# A minibinder against a DUF4364 domain-containing protein

The binder covers a largely helical surface on a DUF4364 domain-containing protein from the TACK group of archaea. Aromatic and aliphatic side chains fill the middle of this surface, with a basic N-terminal loop at one edge and charged helix residues at another.

Target sequence: MIKKRTYLDIIAEILSAASVNEGVKKTHIMYRVNLSYNQLHYYLNFLTELNLLETVELSKSKVYKITSKGKEFLKEYEKIGKILTKSST

Starting binder, 92 residues: LRLYIISLLNDLQREIHGLSIPEIERRFEKAFNLSGEYMYGIGIGPDEDSKEAFRDKLEKMKKVIRSGKDAVPLVLAAIRVMKILLDRPNNQ

Here is the predicted structure of the unmutated complex.
């Protein structure tokens, strides 16, 4: 049973998927984060516009890579997650 | 809306060490909910499952704030997260 996710959780999953050195293709993100094509389109446009992701042209393919701003988001969101986990009853 | 939320976040970040726990909770909840409404309006997470998860996460955060111990670090981290998502790359 997949737990329901906030948009914050989904953003974190996308950025984590894009954290590999060589970048990641859109289809890999869609599979790993389990989003519809339309949902992923909105998130990728949003994250690219905000410069949390960047696009890189590699040979015949386009990949997404996390930026330093995107890494900052993951770092801060991880802090939140750790605090919330410690406070579980 | 975006600029207003940013002002709320900046004010809370600046003032947090001088506020009571109930005041921190109230101002954080307002800014967090407004941030969600902004994101839903631009097409990010407007579905009911995402909104339910968002409300659940807010309630968990409020419990931590009420406890007092980790309230300030939680709220500061959440402010930074929200400001990252509200920070447009141009003067829009």
């Amino acid at each position: 049973m997949i737990k329901k996710r906030t948009y914050l959780d989904i953003i974190a999953e996308i950025l984590s998927a894009a954290s590999v050195n060589e970048g990641v293709k859109k289809t890999h993100i869609m599979y790993r984060v389990n989003l519809s094509y339309n949902q992923l389109h909105y998130y990728l446009n949003f994250l690219t516009e905000l410069n949390l992701l960047e696009t890189v042209e590699l040979s015949k393919s386009k990949v997404y890579k996390i930026t330093s701003k995107g890494k900052e988001f993951l770092k801060e969101y991880e802090k939140i997650g750790k605090i919330l986990t410690k406070s579980s009853t | 809306l975006r600029l207003y939320i940013i002002s709320l976040l900046n004010d809370l970040q600046r003032e947090i060490h001088g506020l009571s726990i109930p005041e921190i909770e109230r101002r954080f909840e307002k800014a967090f909910n407004l941030s969600g409404e902004y994101m839903y309006g631009i097409g990010i997470g407007p579905d009911e499952d995402s909104k339910e998860a968002f409300r659940d996460k807010l309630e968990k955060m409020k419990k931590v704030i009420r406890s007092g111990k980790d309230a300030v670090p939680l709220v500061l981290a959440a402010i930074r997260v929200m400001k990252i998502l509200l920070d447009r790359p141009n003067n829009q």

All structures and outcomes here come from computation, and no affinity has been measured. Each design adds swaps to the working design, the best so far, and is compared with it. Swaps always refer to binder residues and come in groups, so their individual effects can only be inferred.

## The aromatic patch and its surroundings

At the start, binder M39, I42 and I44, in helix 2 and the following loop, rest on a patch formed by target Y7, Y42, Y43 and F46. Helix 3 meets the target's N-terminal loop, and helix 4 runs along target F73 to L84.

With I42→L/I44→L/R80→K, modelled binding holds steady, and the starting sequence remains the working design. Both leucines keep target F46, although L44 lets go of Y7, and K80 lacks the arginine's salt bridge to target E76. Similar aliphatic side chains appear acceptable on the patch.

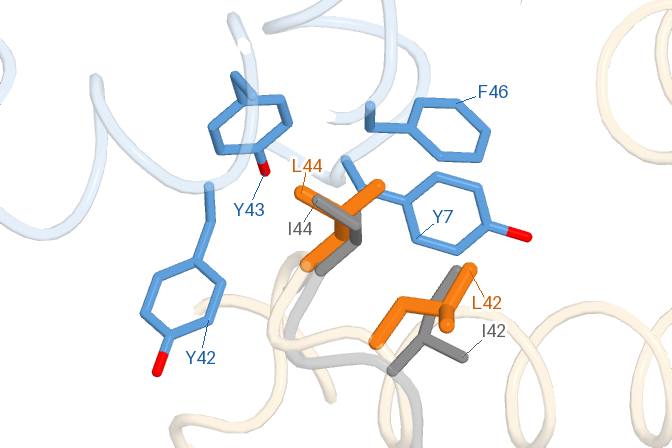
I44→L and I42→L beside target Y7, Y42, Y43 and F46, with old side chains gray, new ones orange and target residues blue. Throughout, dashed lines are the polar contacts of just the one model drawn; a bond that most other predictions lack is treated as absent in the text.

Predicted affinity for I44→Y/K60→W/L74→W goes down sharply. Y44 hydrogen-bonds to target Y43 but abandons Y42 and F46. W60 packs against target I83 and L84, while W74 loses L84. Hydrogen bonds to target R5 and Y77 also disappear, suggesting that the added bulk disturbs the wider fit.

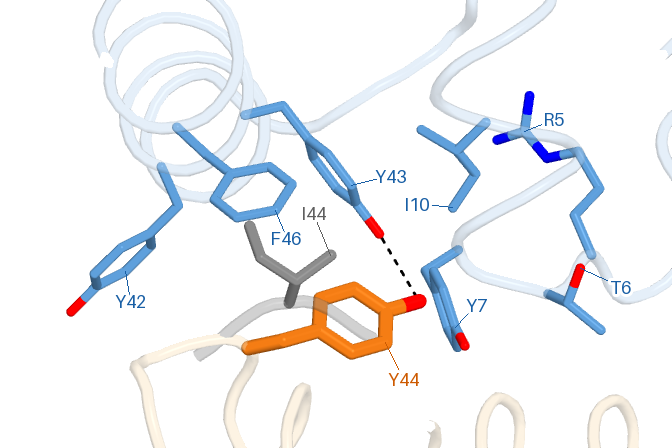
I44→Y with target Y7, Y42, Y43 and F46.

With M39→L/K60→V/D87→E in place, the target is predicted to be engaged less well. L39 preserves methionine's contacts, and V60 settles against target L84. E87 keeps its charge yet loses the salt bridge and backbone hydrogen bond to target K69, and binder S50 loses its bond to target R5. Which loss matters is unclear.

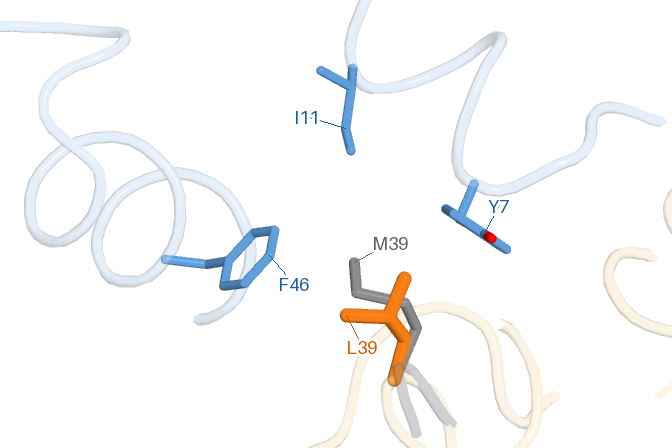
M39→L with target Y7, I11 and F46.

No effect on affinity is expected from I42→A/K57→W/A77→V. Even alanine at 42 reaches target F46. W57 exchanges a salt bridge to target D9 and a hydrogen bond to Y77 for packing on L8 and I80, while V77 extends to target E76 and K79. New packing may offset the lost polar contacts.

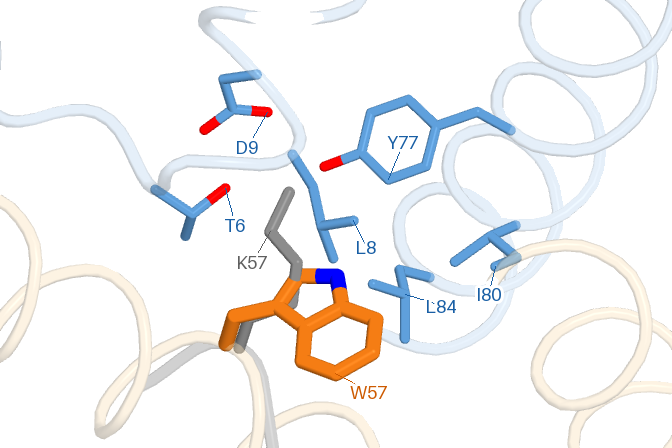
K57→W with target T6, L8, D9, Y77 and I80.

In the M39→L/I44→W/P89→D variant, computed recognition of the target is poorer. Binder L39 and I42 come away from target F46, and W44 misses Y43. D89 gives up proline's packing on target E49 and L50, plausibly because a carboxylate suits neither an acidic nor a nonpolar neighbour.

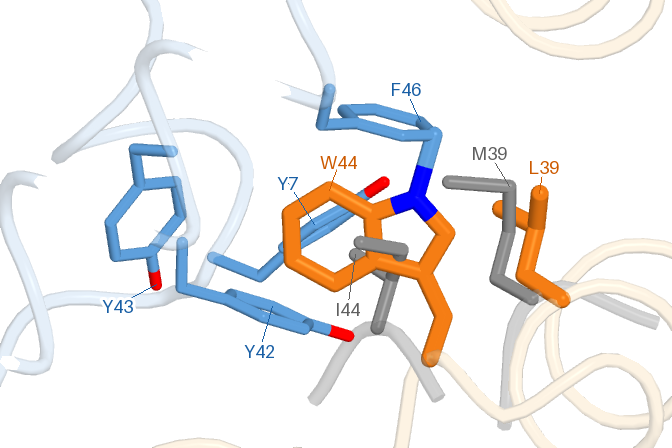
I44→W and M39→L near target Y7, Y42, Y43 and F46, with the old binder laid onto the new pose.

## The target's helical face and its borders

The affinity of G43→P/M61→V/L74→M is estimated to be lower than that of the working design. V61 still meets target L84, but M74 loses I80. P43 makes no lasting contact, and its neighbours I42 and I44 lose target F46 and Y7, respectively. Replacing flexible glycine with proline may reshape this loop.

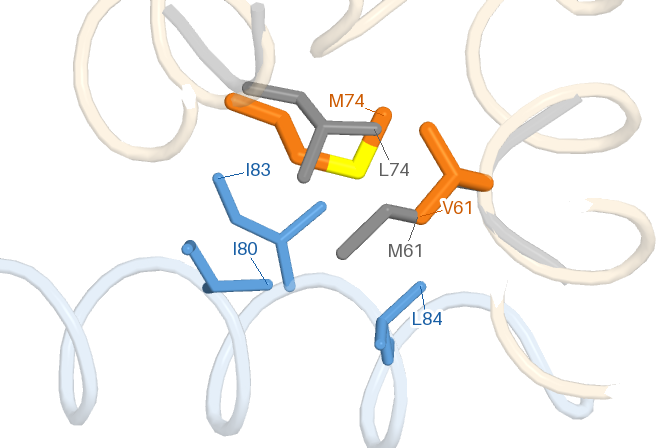
L74→M and M61→V with target I80, I83 and L84.

With M39→K/K57→W/L85→Y, binding drops in the model. K39 trades packing on target F46 for a hydrogen bond to Y42, and Y85 loses target F73. Since W57 also occurs in a design that holds steady, suspicion falls on the polar groups introduced at 39 and 85, both in hydrophobic surroundings.

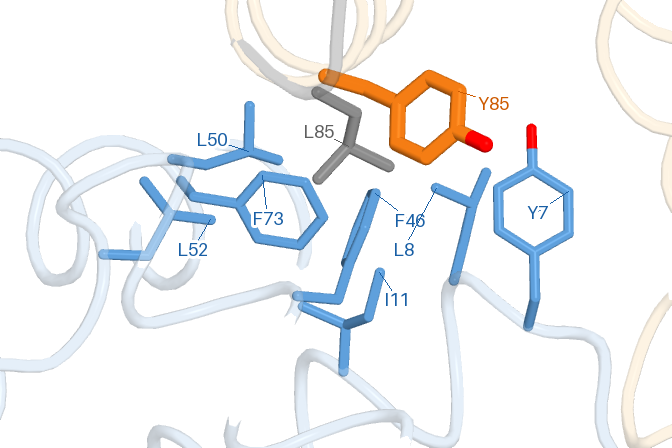
L85→Y with target Y7, I11, F46 and F73.

Predicted affinity for M39→Y/K57→L/V64→L goes down. Y39 retains target Y7 and F46, and L64 adds target S87. L57 keeps only target T6, giving up lysine's polar contacts without the extra packing that tryptophan supplies, which may account for part of the decline.

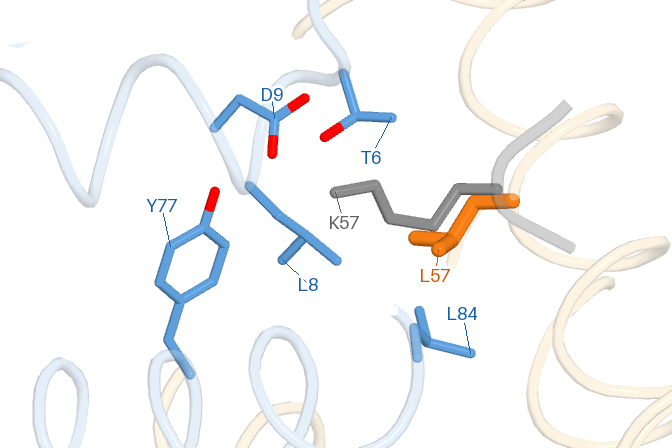
K57→L with target T6, L8, D9 and Y77.

With S35→D/R80→F/P89→M in place, modelled engagement is weaker. D35 gains a hydrogen bond to target Y7, but F80 puts a nonpolar ring against acidic E72 and E76 and cannot form a salt bridge. M89 loses target L50, and binder I84 slips off target K69 and E72, so the end of helix 4 seems less well seated.

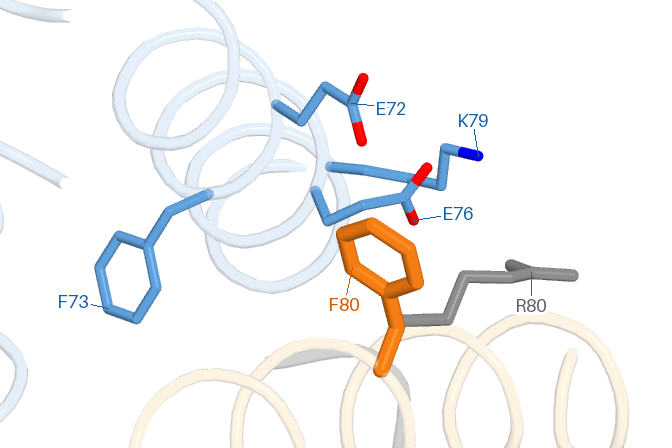
R80→F with target E72, F73, E76 and K79.

## Helices 3 and 4 of the binder

The expected effect of F54→V/K57→R/D87→I on affinity is beneficial, and this becomes the working design. The smaller V54 still covers target T6 and Y7, and R57 keeps the salt bridge to target D9, though not the bond to Y77. I87 gives up the salt bridge to target K69, while binder D70 gains one to K86. These contacts do not clearly explain the improvement.

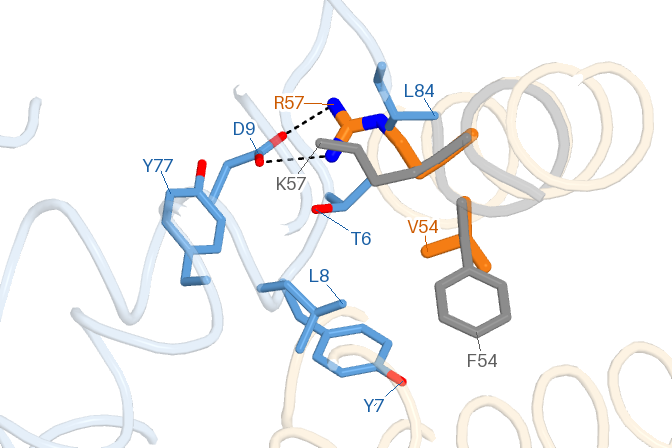
K57→R and F54→V with target T6, Y7, D9 and Y77.

In the L1→M/K60→Q/V81→A variant, predicted recognition is better, and these swaps are also carried forward. M1 has no stable contact with the target, whereas Q60 packs on target L84, which lysine only grazed. A81 keeps target F73 but relinquishes L8, E76 and I80. Having more contacts is evidently not the whole story, and no single swap can be credited.

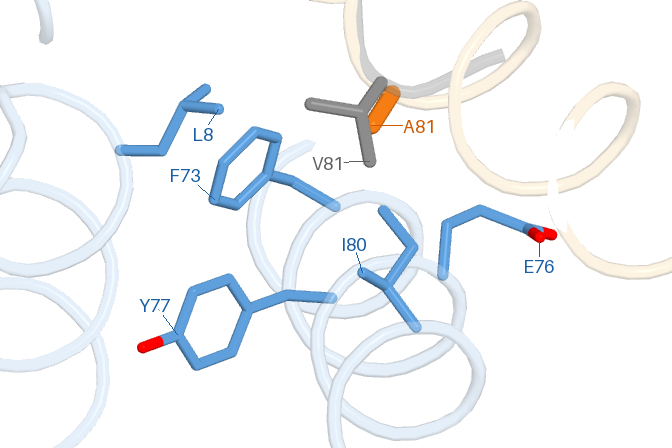
V81→A with target L8, F73, E76 and I80.

The affinity of A53→K/R57→Q/L85→K is estimated to be far below that of the working design. K53 brings positive charge to target K4 and loses R5 and T6, while Q57 forfeits the salt bridge to target D9. K85 leaves the hydrophobic cluster of target I11, F46 and F73, where a charge would probably be costly to bury.

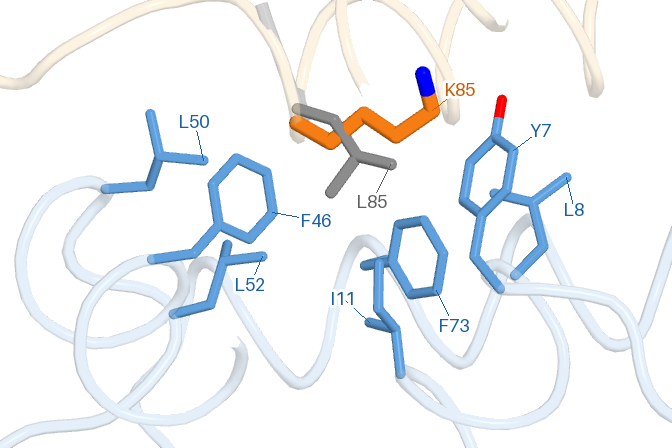
L85→K with target Y7, L8, I11, F46 and F73.

With G36→W/A53→L/A81→F, modelled binding drops steeply. W36 packs on target Y7, and F81 spreads across target L8, F73, E76, Y77 and I80. However, L53 loses target T6, and binder Y40 and V54 both lose target Y7. Large side chains in place of small ones may hold the surfaces apart.

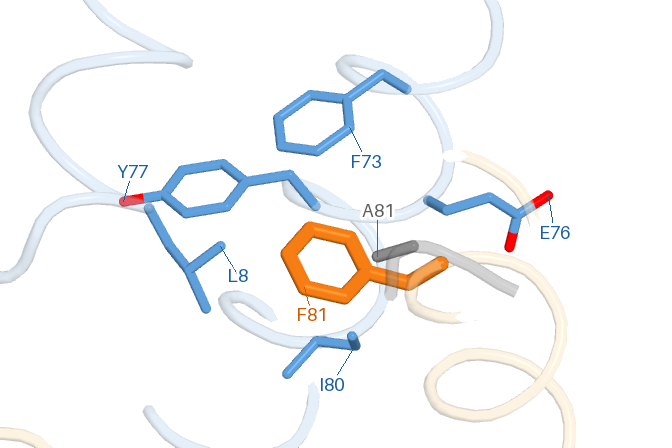
A81→F with target L8, F73, E76, Y77 and I80.

Predicted affinity for Q60→K/A77→P/L85→I stays about the same, so the working design stands. K60 again only brushes target L84, while P77 touches target E76, K79 and I80. I85 loses target I11 but holds F46 and F73, consistent with a site that accepts either branched aliphatic residue.

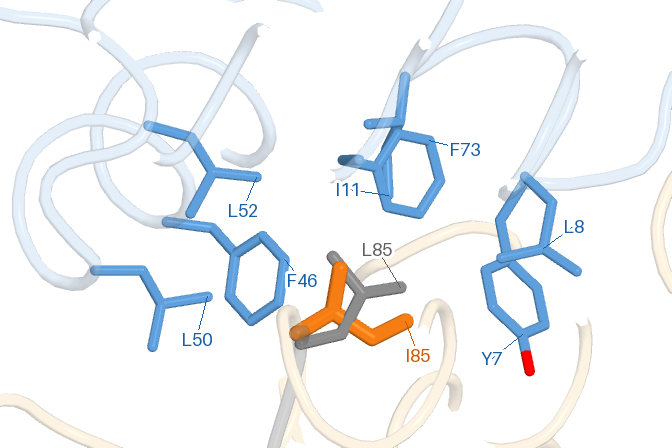
L85→I with target I11, F46 and F73.

With G36→A/D70→G/A81→V in place, the target is predicted to be engaged about as well as before. A36 remains at the fringe of target Y7, G70 loses the salt bridge to target K86, and V81 recovers target L8, E76 and I80. Neither that bridge nor alanine at 81 appears essential.

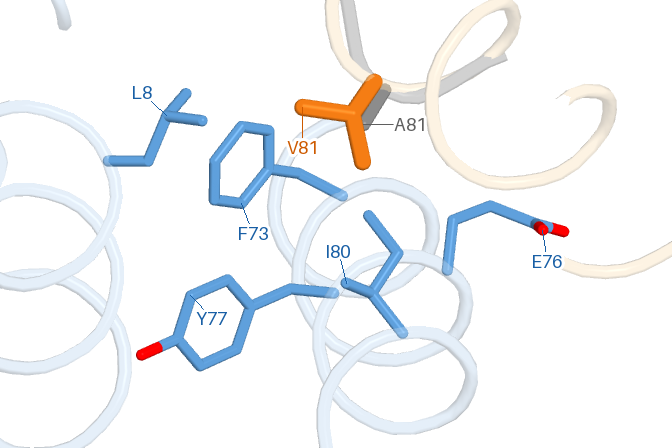
A81→V with target L8, F73, E76 and I80.

## Around the rim of the interface

No appreciable change in affinity is expected from F32→L/R80→M/I84→L. L32 withdraws from target L8, and M80 packs on target E76 without a salt bridge. Binder L84 loses target L52 but keeps K69, E72 and F73, adding a backbone hydrogen bond to K69. As with the earlier lysine, position 80 seems able to do without its bridge.

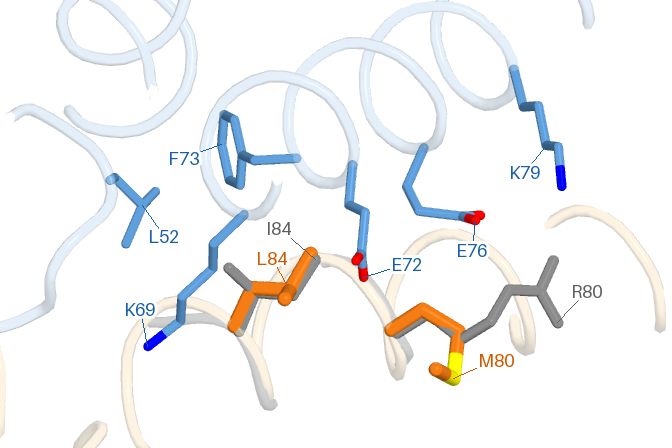
I84→L and R80→M with target L52, K69, E72, F73 and E76.

In the A53→F/A77→I/P89→A variant, computed recognition is much poorer. I77 adds target I80, and A89 barely reaches target L50. F53 touches the same loop residues as alanine, but neighbouring binder E52 loses its packing and salt bridge with target K4. E52 loses that packing with every larger residue tried at 53, which suggests crowding.

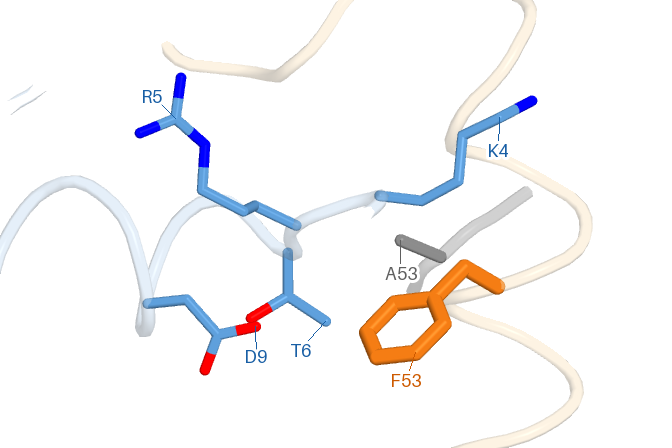
A53→F with target K4, R5, T6 and D9.

The affinity of M39→W/I44→K/P89→N is estimated to be lower than that of the working design. W39 spans target Y7, I11, Y42, Y43 and F46, but K44 leaves the patch altogether and N89 loses target L50. The broad ring apparently cannot make up for these nonpolar contacts.

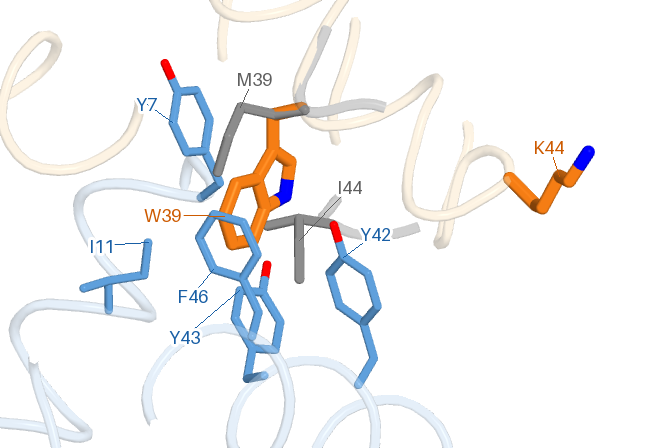
M39→W and I44→K with target Y7, I11, Y42, Y43 and F46.

## What the target wants from a binder

The best design carries L1→M/F54→V/K57→R/K60→Q/V81→A/D87→I. It is predicted to bind far better than the starting sequence, with a confidently modelled interface.

Final binder: MRLYIISLLNDLQREIHGLSIPEIERRFEKAFNLSGEYMYGIGIGPDEDSKEAVRDRLEQMKKVIRSGKDAVPLVLAAIRAMKILLIRPNNQ

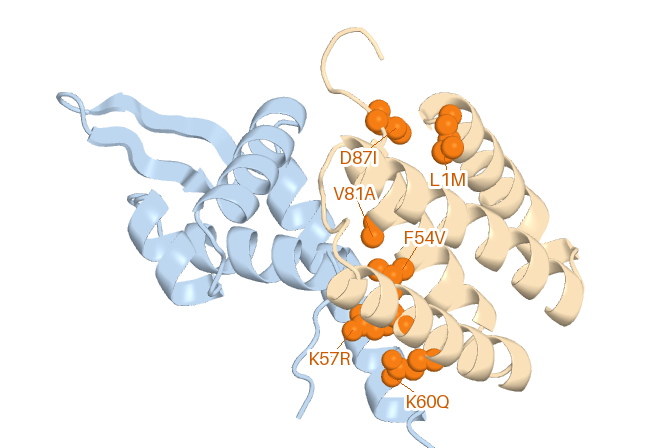
The final complex, with the target pale blue, the binder pale orange and side chains that differ from the start as orange spheres.

The predictions favor moderately sized nonpolar side chains against the target's hydrophobic centre. On the binder, that means methionine at 39 and isoleucine or leucine at 44 for the aromatic patch, leucine or isoleucine at 85 for target F46 and F73, and leucine at 74 for target I80, I83 and L84. Position 84 takes isoleucine or leucine, and 81 takes alanine or valine.

At the edges, they favor alanine at binder position 53, with acidic D49 and E52 facing target K4 and a basic residue at 57 facing target D9, although tryptophan there can be tolerated. Proline is preferred at 89, beside target L50. The salt bridges from binder positions 70, 80 and 87 appear dispensable.

The changes to avoid, all seen within groups of swaps, are larger residues at 53, aromatic rings at 44, 74, 81 or 85, lysine at 39, 44 or 85, and replacement of P89. In these models, a close fit seems to count for more than added bulk.